The target is an archaeal CHAD domain-containing protein, or possibly one domain of it: MVKEPFKRIREKLEKEEGLEREKSRVIDQISGVNNALGRNTTIEIMKMVYPDVRRLTDIYDKVEKDTSLERLKAITSYLRSFVVAYVNSKKRSKKLTVHEWSLQNKEAILDRYDAAKKQAKKLGIRKRGEYPKTFLDVLKLMKEEKVAEANFLLLQIEESLIRIENDLGILRQAHEDAGAMEGFTTGIIKDYLKNDFQSCLMQIDQIYEEAKGEADLNKLDELKKDLYNTIKRVGQILEQSDS

The starting design is a 72-residue minibinder: NLRNWSPRARRRNRAFLRALKAYADALGALVEFRKSVDDPSDDDRREIDRLYREVQSKRKAAADAFRLMKAS

Folding the sequences together gives this model.
Amino acid sequence: MVKEPFKRIREKLEKEEGLEREKSRVIDQISGVNNALGRNTTIEIMKMVYPDVRRLTDIYDKVEKDTSLERLKAITSYLRSFVVAYVNSKKRSKKLTVHEWSLQNKEAILDRYDAAKKQAKKLGIRKRGEYPKTFLDVLKLMKEEKVAEANFLLLQIEESLIRIENDLGILRQAHEDAGAMEGFTTGIIKDYLKNDFQSCLMQIDQIYEEAKGEADLNKLDELKKDLYNTIKRVGQILEQSDS
Amino acid sequence: NLRNWSPRARRRNRAFLRALKAYADALGALVEFRKSVDDPSDDDRREIDRLYREVQSKRKAAADAFRLMKAS
């Protein structure tokens, strides 16, 4: 019932030469770091101070089945970075408490959260002063001390905002391009095609109007498909007028 | 309409039509690839970025071709 994460990644790995050997080596490195953390007092401190270590341990239990070499290398890099930071923190400040470490990480995540809110406002996707529910979920996770989960959700929000900005840019440029071409292009259209051409221009305008403030990436994909079909029709009309 | 155009203007019109088709095809490729991936890998994300840049490149080429045609 629950869709397996990374199923597509696993299928790609099965086709790549030599990746199984490198994957096994990286998995051994992850297992080695996890064993070094152990189940003693150190591992409990790591779970309290570095929630991402606990999350990576959970990911490790599943990684042999579904994960690309690039993802495994990223996991290893995160885990190595946390171990290095933890060791360096103990060497440089043996007085750093779990609370103090958590506060430092919370502040960084809250700074990114605030930046994401500003970007969402800039893109117009906030309706009537409300942000999407996922923004509230980040704060809820932070209040529950689930810092790694909050960070993961915020990464998804940040990626979504980049994609929304890119899609709006495509749709806005098409709207501007249509306006720039209208007078000249209409003048070379055969009379029996002019209604179809004007319908295409109206459709491009409507697509952009529907896209403004849209936060649903699937809807934006539908609008891009509508744009692609409309541009194709414009090309056909121009081609028929050239005959 | 086109019967009054110079051979140069006609060549520029055909170049514009080719560029417009390439732009539409690039946009269609981006849309179709995005729909074909459910949970994009890092490789899939790089391909989406490449296709997005292709859309921008083809759109620019169509805009440039239109500008040359209009100047005819």

The site is a helical surface formed by target residues between E159 and D242. Binder helix 1 lies against the target's L227, Y228, I231 and L238, while helix 2 runs past its I170, D177 and F184. All structures and binding outcomes here are computational predictions, not measurements. Each variant is compared with the running best, initially the starting design, and all replacements are in the binder.

What happens with N to G at position 1 and A to L at position 24?

N1, in the opening loop, grazes the target's G187 and I188, and A24 in helix 1 rests against its I231. The variant ranks far worse, and the model cannot place it with confidence. Leucine may be too bulky for the space that alanine fills, though the glycine could also contribute.

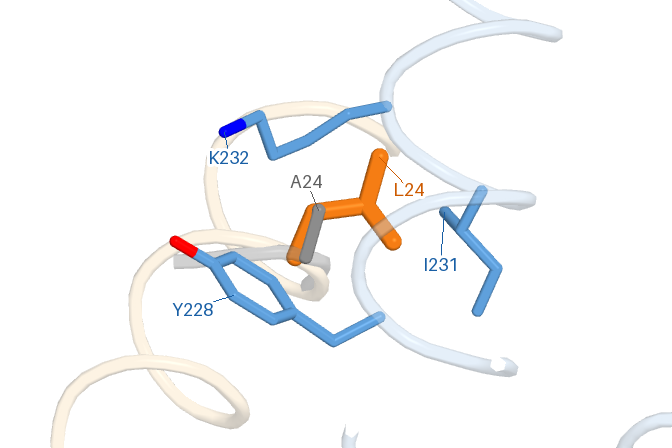
A to L at position 24, overlaid on the earlier pose near target Y228, I231 and K232, with the old side chain gray, the new one orange and target residues blue. In every panel, a dashed line is a polar contact in that particular model; some don't hold up in repeat predictions, and the text doesn't count them.

How does the design take D to V at position 43 with R to K at position 59?

Both lie in helix 2. D43 has no lasting target contact, whereas R59 leans on the target's Q173 and forms a salt bridge with D177. This is a far poorer predicted binder, with no reliable pose. Lysine keeps the charge, so charge alone may be insufficient here, unless the valine is responsible.

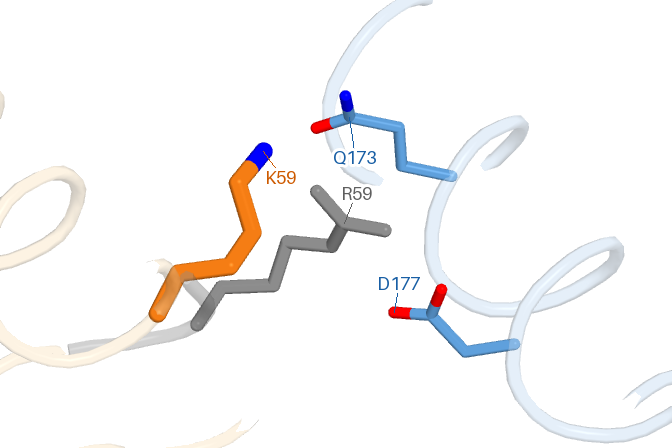
R to K at position 59, overlaid on the earlier pose beside target Q173 and D177.

What about R to Y at position 14 and R to A at position 59?

R14 in helix 1 only brushes the target's D242, and R59 pairs with D177. The replacements are predicted to destabilize the complex severely, leaving its arrangement uncertain. Alanine cannot hydrogen-bond to D177 through its side chain, a plausible cost.

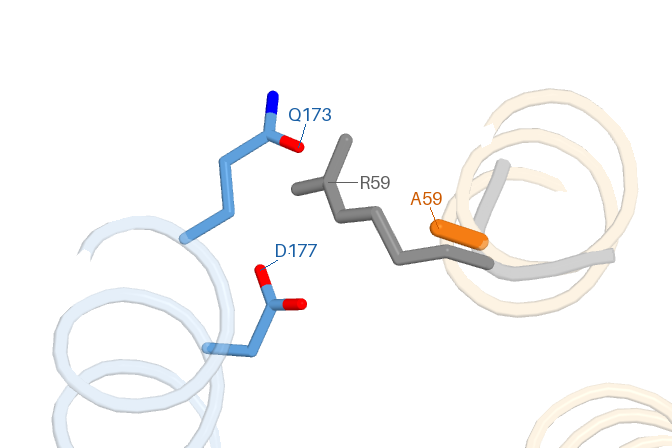
R to A at position 59, overlaid on the earlier pose beside target Q173 and D177.

What follows from L to V at position 17 and L to E at position 20?

These helix 1 leucines meet the target's L238 and I231, respectively. The variant ranks worse and docks differently. V17 finds no consistent partner, while E20 lies against the target's A148, N151 and F152, hydrogen-bonding to N151. A carboxylate probably suits the nonpolar surface of I231 poorly.

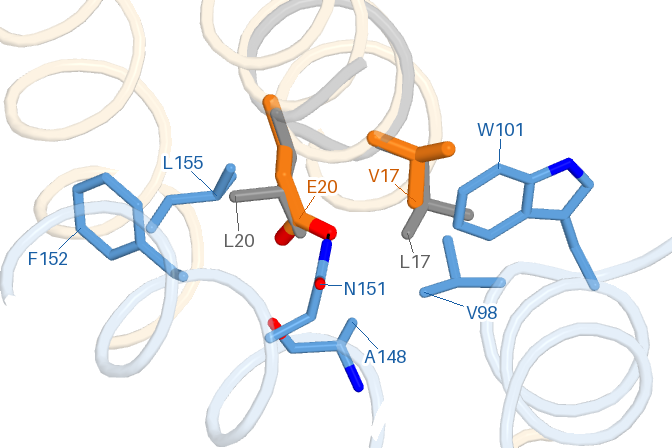
L to E at position 20 and L to V at position 17, with the old binder overlaid on the variant's pose near target V98, A148, N151 and F152.

How do R to Y at position 34 and K to E at position 70 fare?

R34 in helix 1 forms a salt bridge with the target's D221, though it sits near the like-charged R163. K70 in helix 2 skims the target's F184. Affinity is expected to fall sharply, and no trustworthy pose emerges. Losing the charge that pairs with D221 is one possible cause.

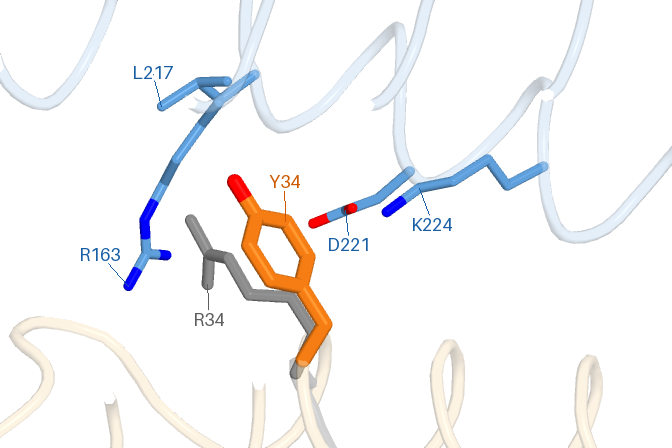
R to Y at position 34, overlaid on the earlier pose among target R163, L217, D221 and K224.

What comes of L to Y at position 2 and L to E at position 17?

L2, in the opening loop, touches the target's D242, and L17 sits on L238. The variant ranks about the same and is not kept. Its pose is different, with Y2 making no regular contact and E17 against the target's V98, so the tie says little about whether glutamate suits the original site.

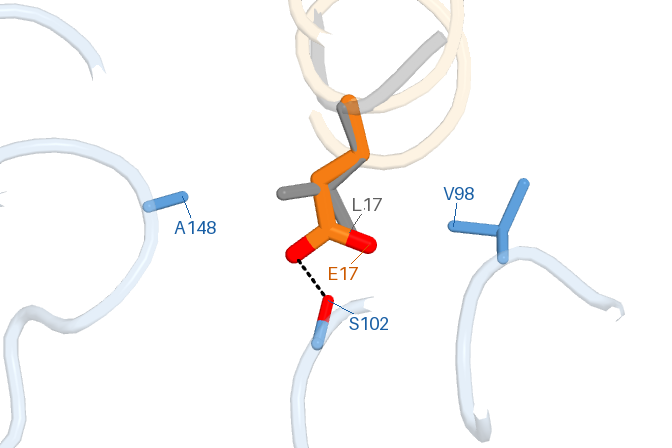
L to E at position 17, with the old binder overlaid on the variant's pose near target V98, S102 and A148.

What is the effect of V to D at position 31 and R to K at position 45?

V31 in helix 1 nestles against the target's K224 and K225. R45 in helix 2 forms a salt bridge with the target's E159, close to the like-charged R163. The result is a much poorer predicted binder that the model cannot dock confidently. Valine may be using the lysines' hydrocarbon stems, which aspartate would match badly despite its opposite charge.

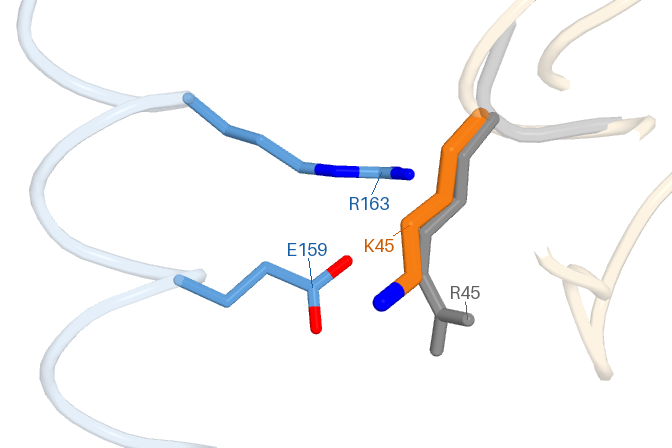
R to K at position 45, overlaid on the earlier pose beside target E159 and R163.

How does the complex respond to L to G at position 17 and M to E at position 69?

L17 covers the target's L238, and M69 in helix 2 lies on its F184. The pair is predicted to destabilize the complex greatly. G17 only grazes the target's G235, L238 and E239, while E69 still meets F184. In a shifted pose, binder W5 reaches S241 and binder R14 forms a salt bridge with D242, but the R45 bridge to E159 disappears. Lost nonpolar packing and glycine's weak helix preference may both matter.

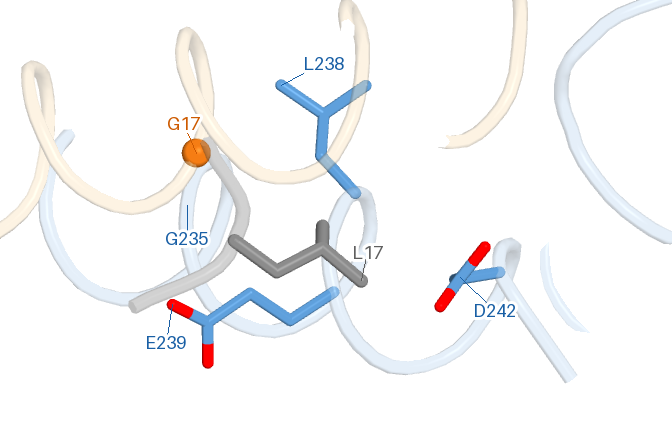
L to G at position 17 near target G235, L238, E239 and D242.

What do L to F at position 27 and V to E at position 37 do?

L27 in helix 1 fits against the target's L227 and Y228, while V37, between the helices, has no persistent contact. The variant ranks far worse. The binder shifts, putting F27 against the target's Q173, A174 and I231, and E37 remains free. Both the R34 and R45 salt bridges break, and binder D39 approaches the like-charged E159. The ring may be too large for leucine's place.

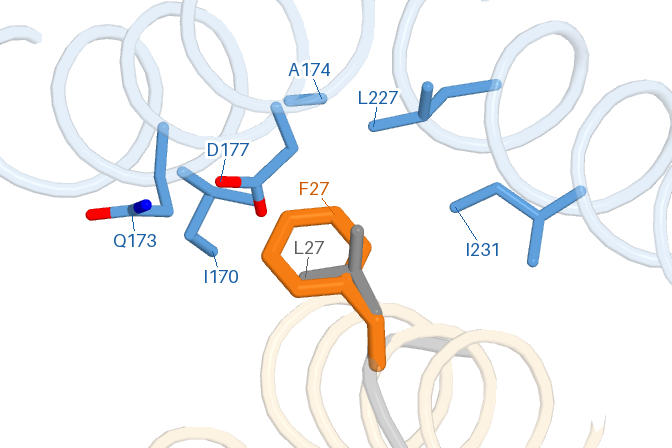
L to F at position 27, with the old binder overlaid on the variant's pose near target Q173, A174, L227 and I231.

Where do R to S at position 45 and I to V at position 48 lead?

R45 pairs with the target's E159, and I48 in helix 2 lightly touches its R163. These replacements are expected to reduce affinity. The pose slides, S45 only skims R163, and V48 loses contact. Binder R34 gains a salt bridge with the target's D167, apparently too little to offset the shorter side chains.

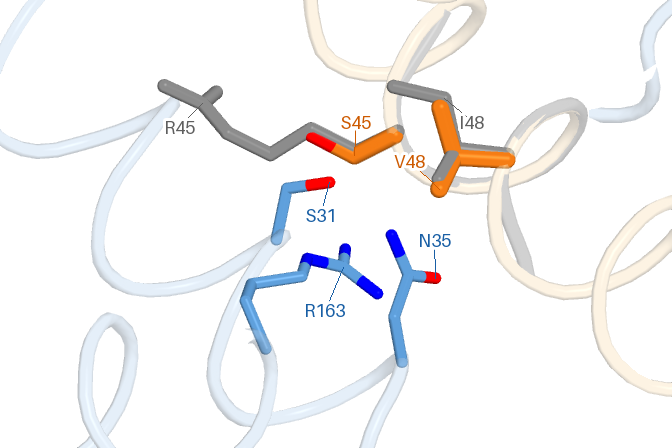
R to S at position 45 and I to V at position 48, with the old binder overlaid on the variant's pose near target S31, N35 and R163.

And V to A at position 37 with R to F at position 45?

V37 has no regular partner, and R45 lies between the target's E159 and R163. This variant is a poorer predicted binder. A37 stays out of contact, and F45 rests on R163. The ring removes a repulsion but also the salt bridge. With lysine and serine also appearing in losing variants, arginine's reach and charge together may suit this spot.

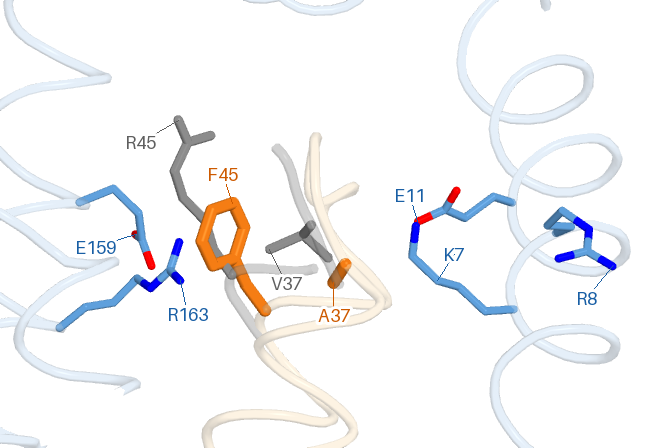
R to F at position 45 and V to A at position 37, with target K7, R8, E11, E159 and R163.

What results from K to N at position 35 and K to R at position 70?

K35 in helix 1 sits near the target's like-charged K225, and K70 grazes its F184. The variant ranks far worse and has no dependable pose. The contacts do not explain this, since asparagine should ease the repulsion and arginine keeps the charge.

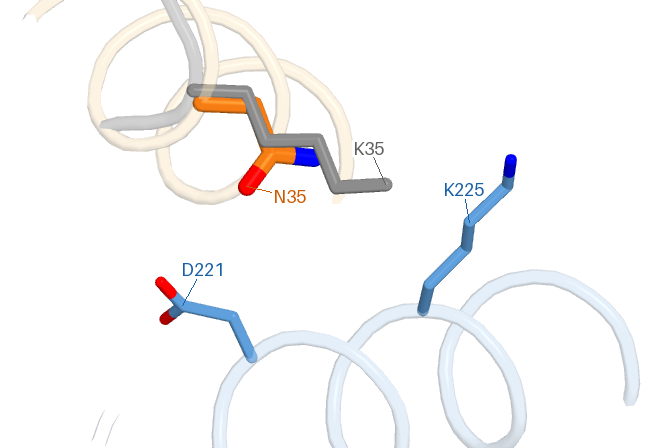
K to N at position 35, overlaid on the earlier pose beside target D221 and K225.

How do N to K at position 1 and R to T at position 59 turn out?

N1 brushes the target's G187 and I188, and R59 engages its Q173 and D177. A large drop in affinity is expected, and the binder's placement is unresolved. Threonine may be too short to reach D177, although the lysine's share is unknown.

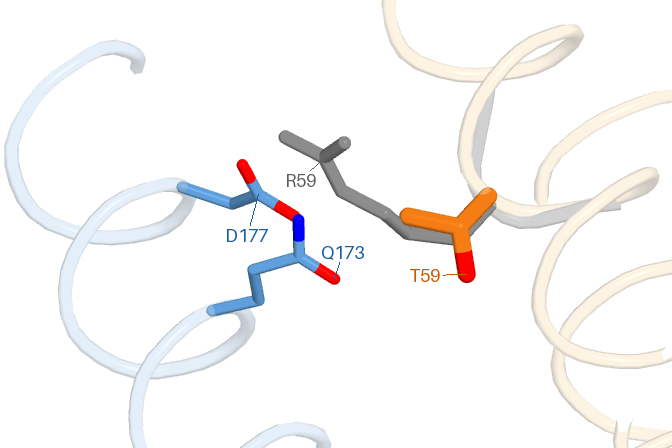
R to T at position 59, overlaid on the earlier pose beside target Q173 and D177.

What about R to H at position 59 and R to E at position 67?

R59 has its salt bridge with the target's D177, while R67 in helix 2 has no lasting contact. The variant ranks better and becomes the running best, carrying both replacements forward. H59 still lies against the target's Q173 and now hydrogen-bonds to D177, and E67 stays uninvolved. Histidine and arginine both offer a flat group that donates hydrogen bonds, which lysine, alanine and threonine lack. That may be what this spot needs, though the gain cannot be assigned to H59 alone.

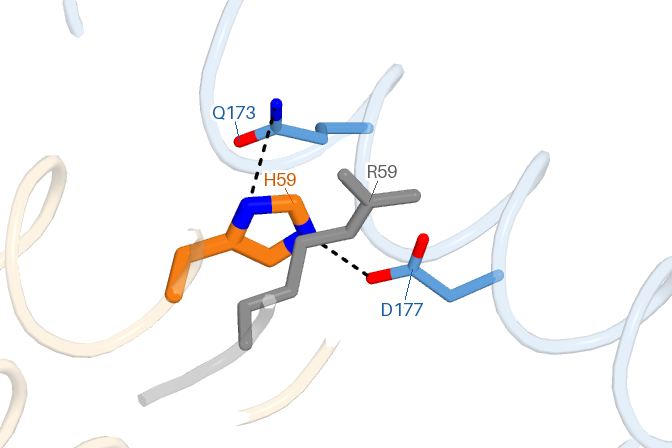
R to H at position 59 beside target Q173 and D177.

What happens with L to K at position 17 and K to E at position 70?

In the running best, L17 lies against the target's L238 and E239, and K70 against its F184. The replacements are predicted to destabilize the complex badly, and no convincing pose is found. Lysine might pair with E239 but would probably cover L238 less well. Every variant that alters position 70 fares badly, so that change is also suspect.

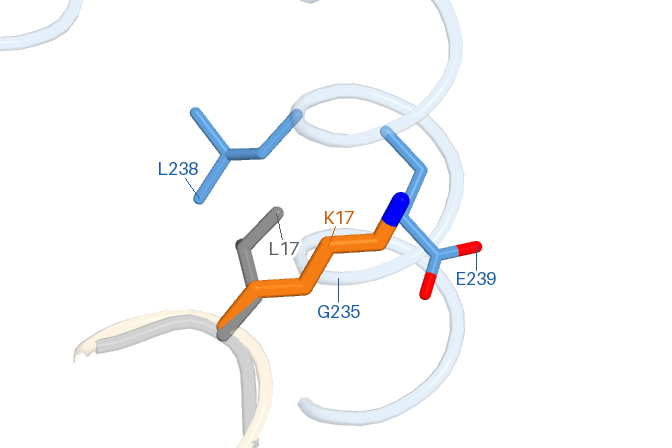
L to K at position 17, overlaid on the earlier pose near target G235, L238 and E239.

How do R to K at position 34 and F to Y at position 66 compare?

R34 now forms salt bridges with the target's D167 and D221, near the like-charged K224. F66 in helix 2 sits on the target's M181 and F184. Predicted affinity is essentially unchanged, and the running best stays. K34 retains both bridges and the repulsion. Y66 keeps its packing and adds hydrogen bonds to the target's T185 and A180 backbone, while binder V31 picks up K225. Preserving the charge and the ring seems sufficient, with no net benefit from the extra bonds.

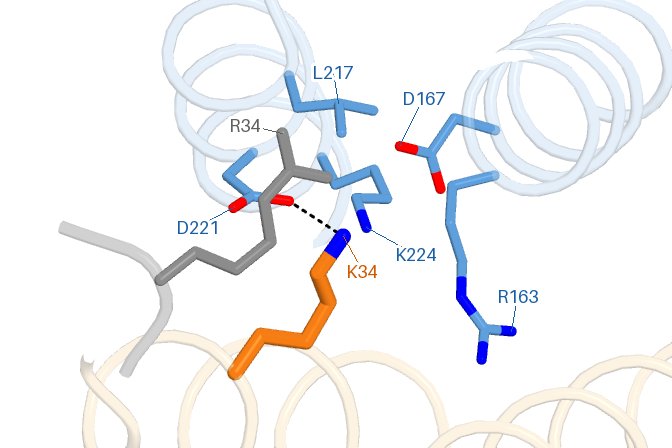
R to K at position 34 among target R163, D167, D221 and K224.

What comes of N to F at position 13 and K to M at position 35?

N13 in helix 1 scarcely reaches the target's D242, and K35 is close to its K225. This is a better predicted binder, and both replacements are kept. F13 settles against the target's I188, L238 and D242, and M35 against D221. Elsewhere, binder N1 gains a backbone hydrogen bond with G187, F16 meets F184 and V31 meets K225, while F66 leaves M181 and K70 leaves F184. The ring probably fills a nonpolar gap. Methionine may ease the repulsion while offering packing that asparagine cannot, but neither replacement is tested alone.

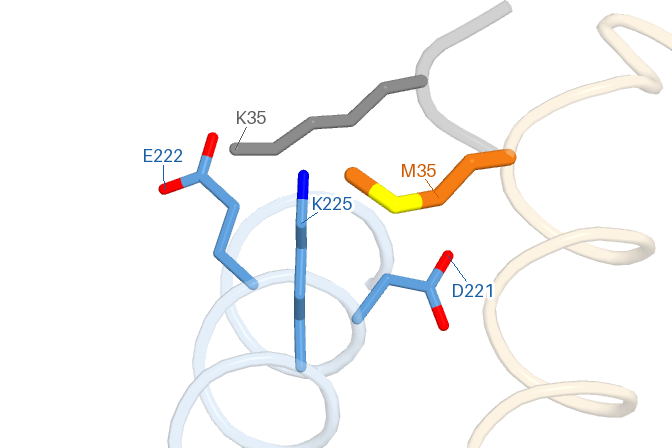
K to M at position 35 near target D221, E222 and K225.

The best design overall carries F13, M35, H59 and E67, ranks far better than the start, and has a confidently predicted interface: NLRNWSPRARRRFRAFLRALKAYADALGALVEFRMSVDDPSDDDRREIDRLYREVQSKHKAAADAFELMKAS

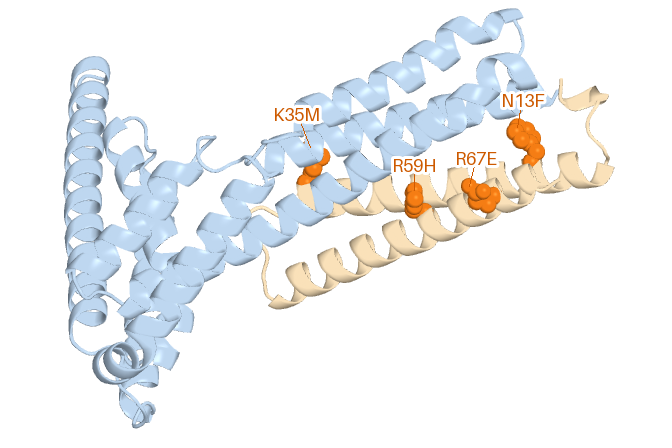
The whole final complex, with the target pale blue, the binder pale orange and side chains that differ from the start as orange spheres.

What does this target want from a binder?

The predictions favor a nonpolar face on helix 1, with binder F13 and L17 on the target's L238, L20 and Y23 on I231, L27 on L227 and Y228, and V31 on K224 and K225. Binder L2 and W5 cover the target's I188, F16, F66 and M69 gather around F184, and Y52 and V55 meet I170.

Around that core, they favor arginine or lysine at position 34 for the target's D221, methionine at 35, arginine at 45 beside E159, and histidine or arginine at 59 for D177. The final model also has salt bridges from binder R14 to target D242 and from binder D49 to target R163.

They disfavor extra bulk at positions 24 and 27, charge at 20 and 31, and giving up L17, which risks a poorer or relocated interface. Because the replacements come in pairs, each of these preferences remains an inference.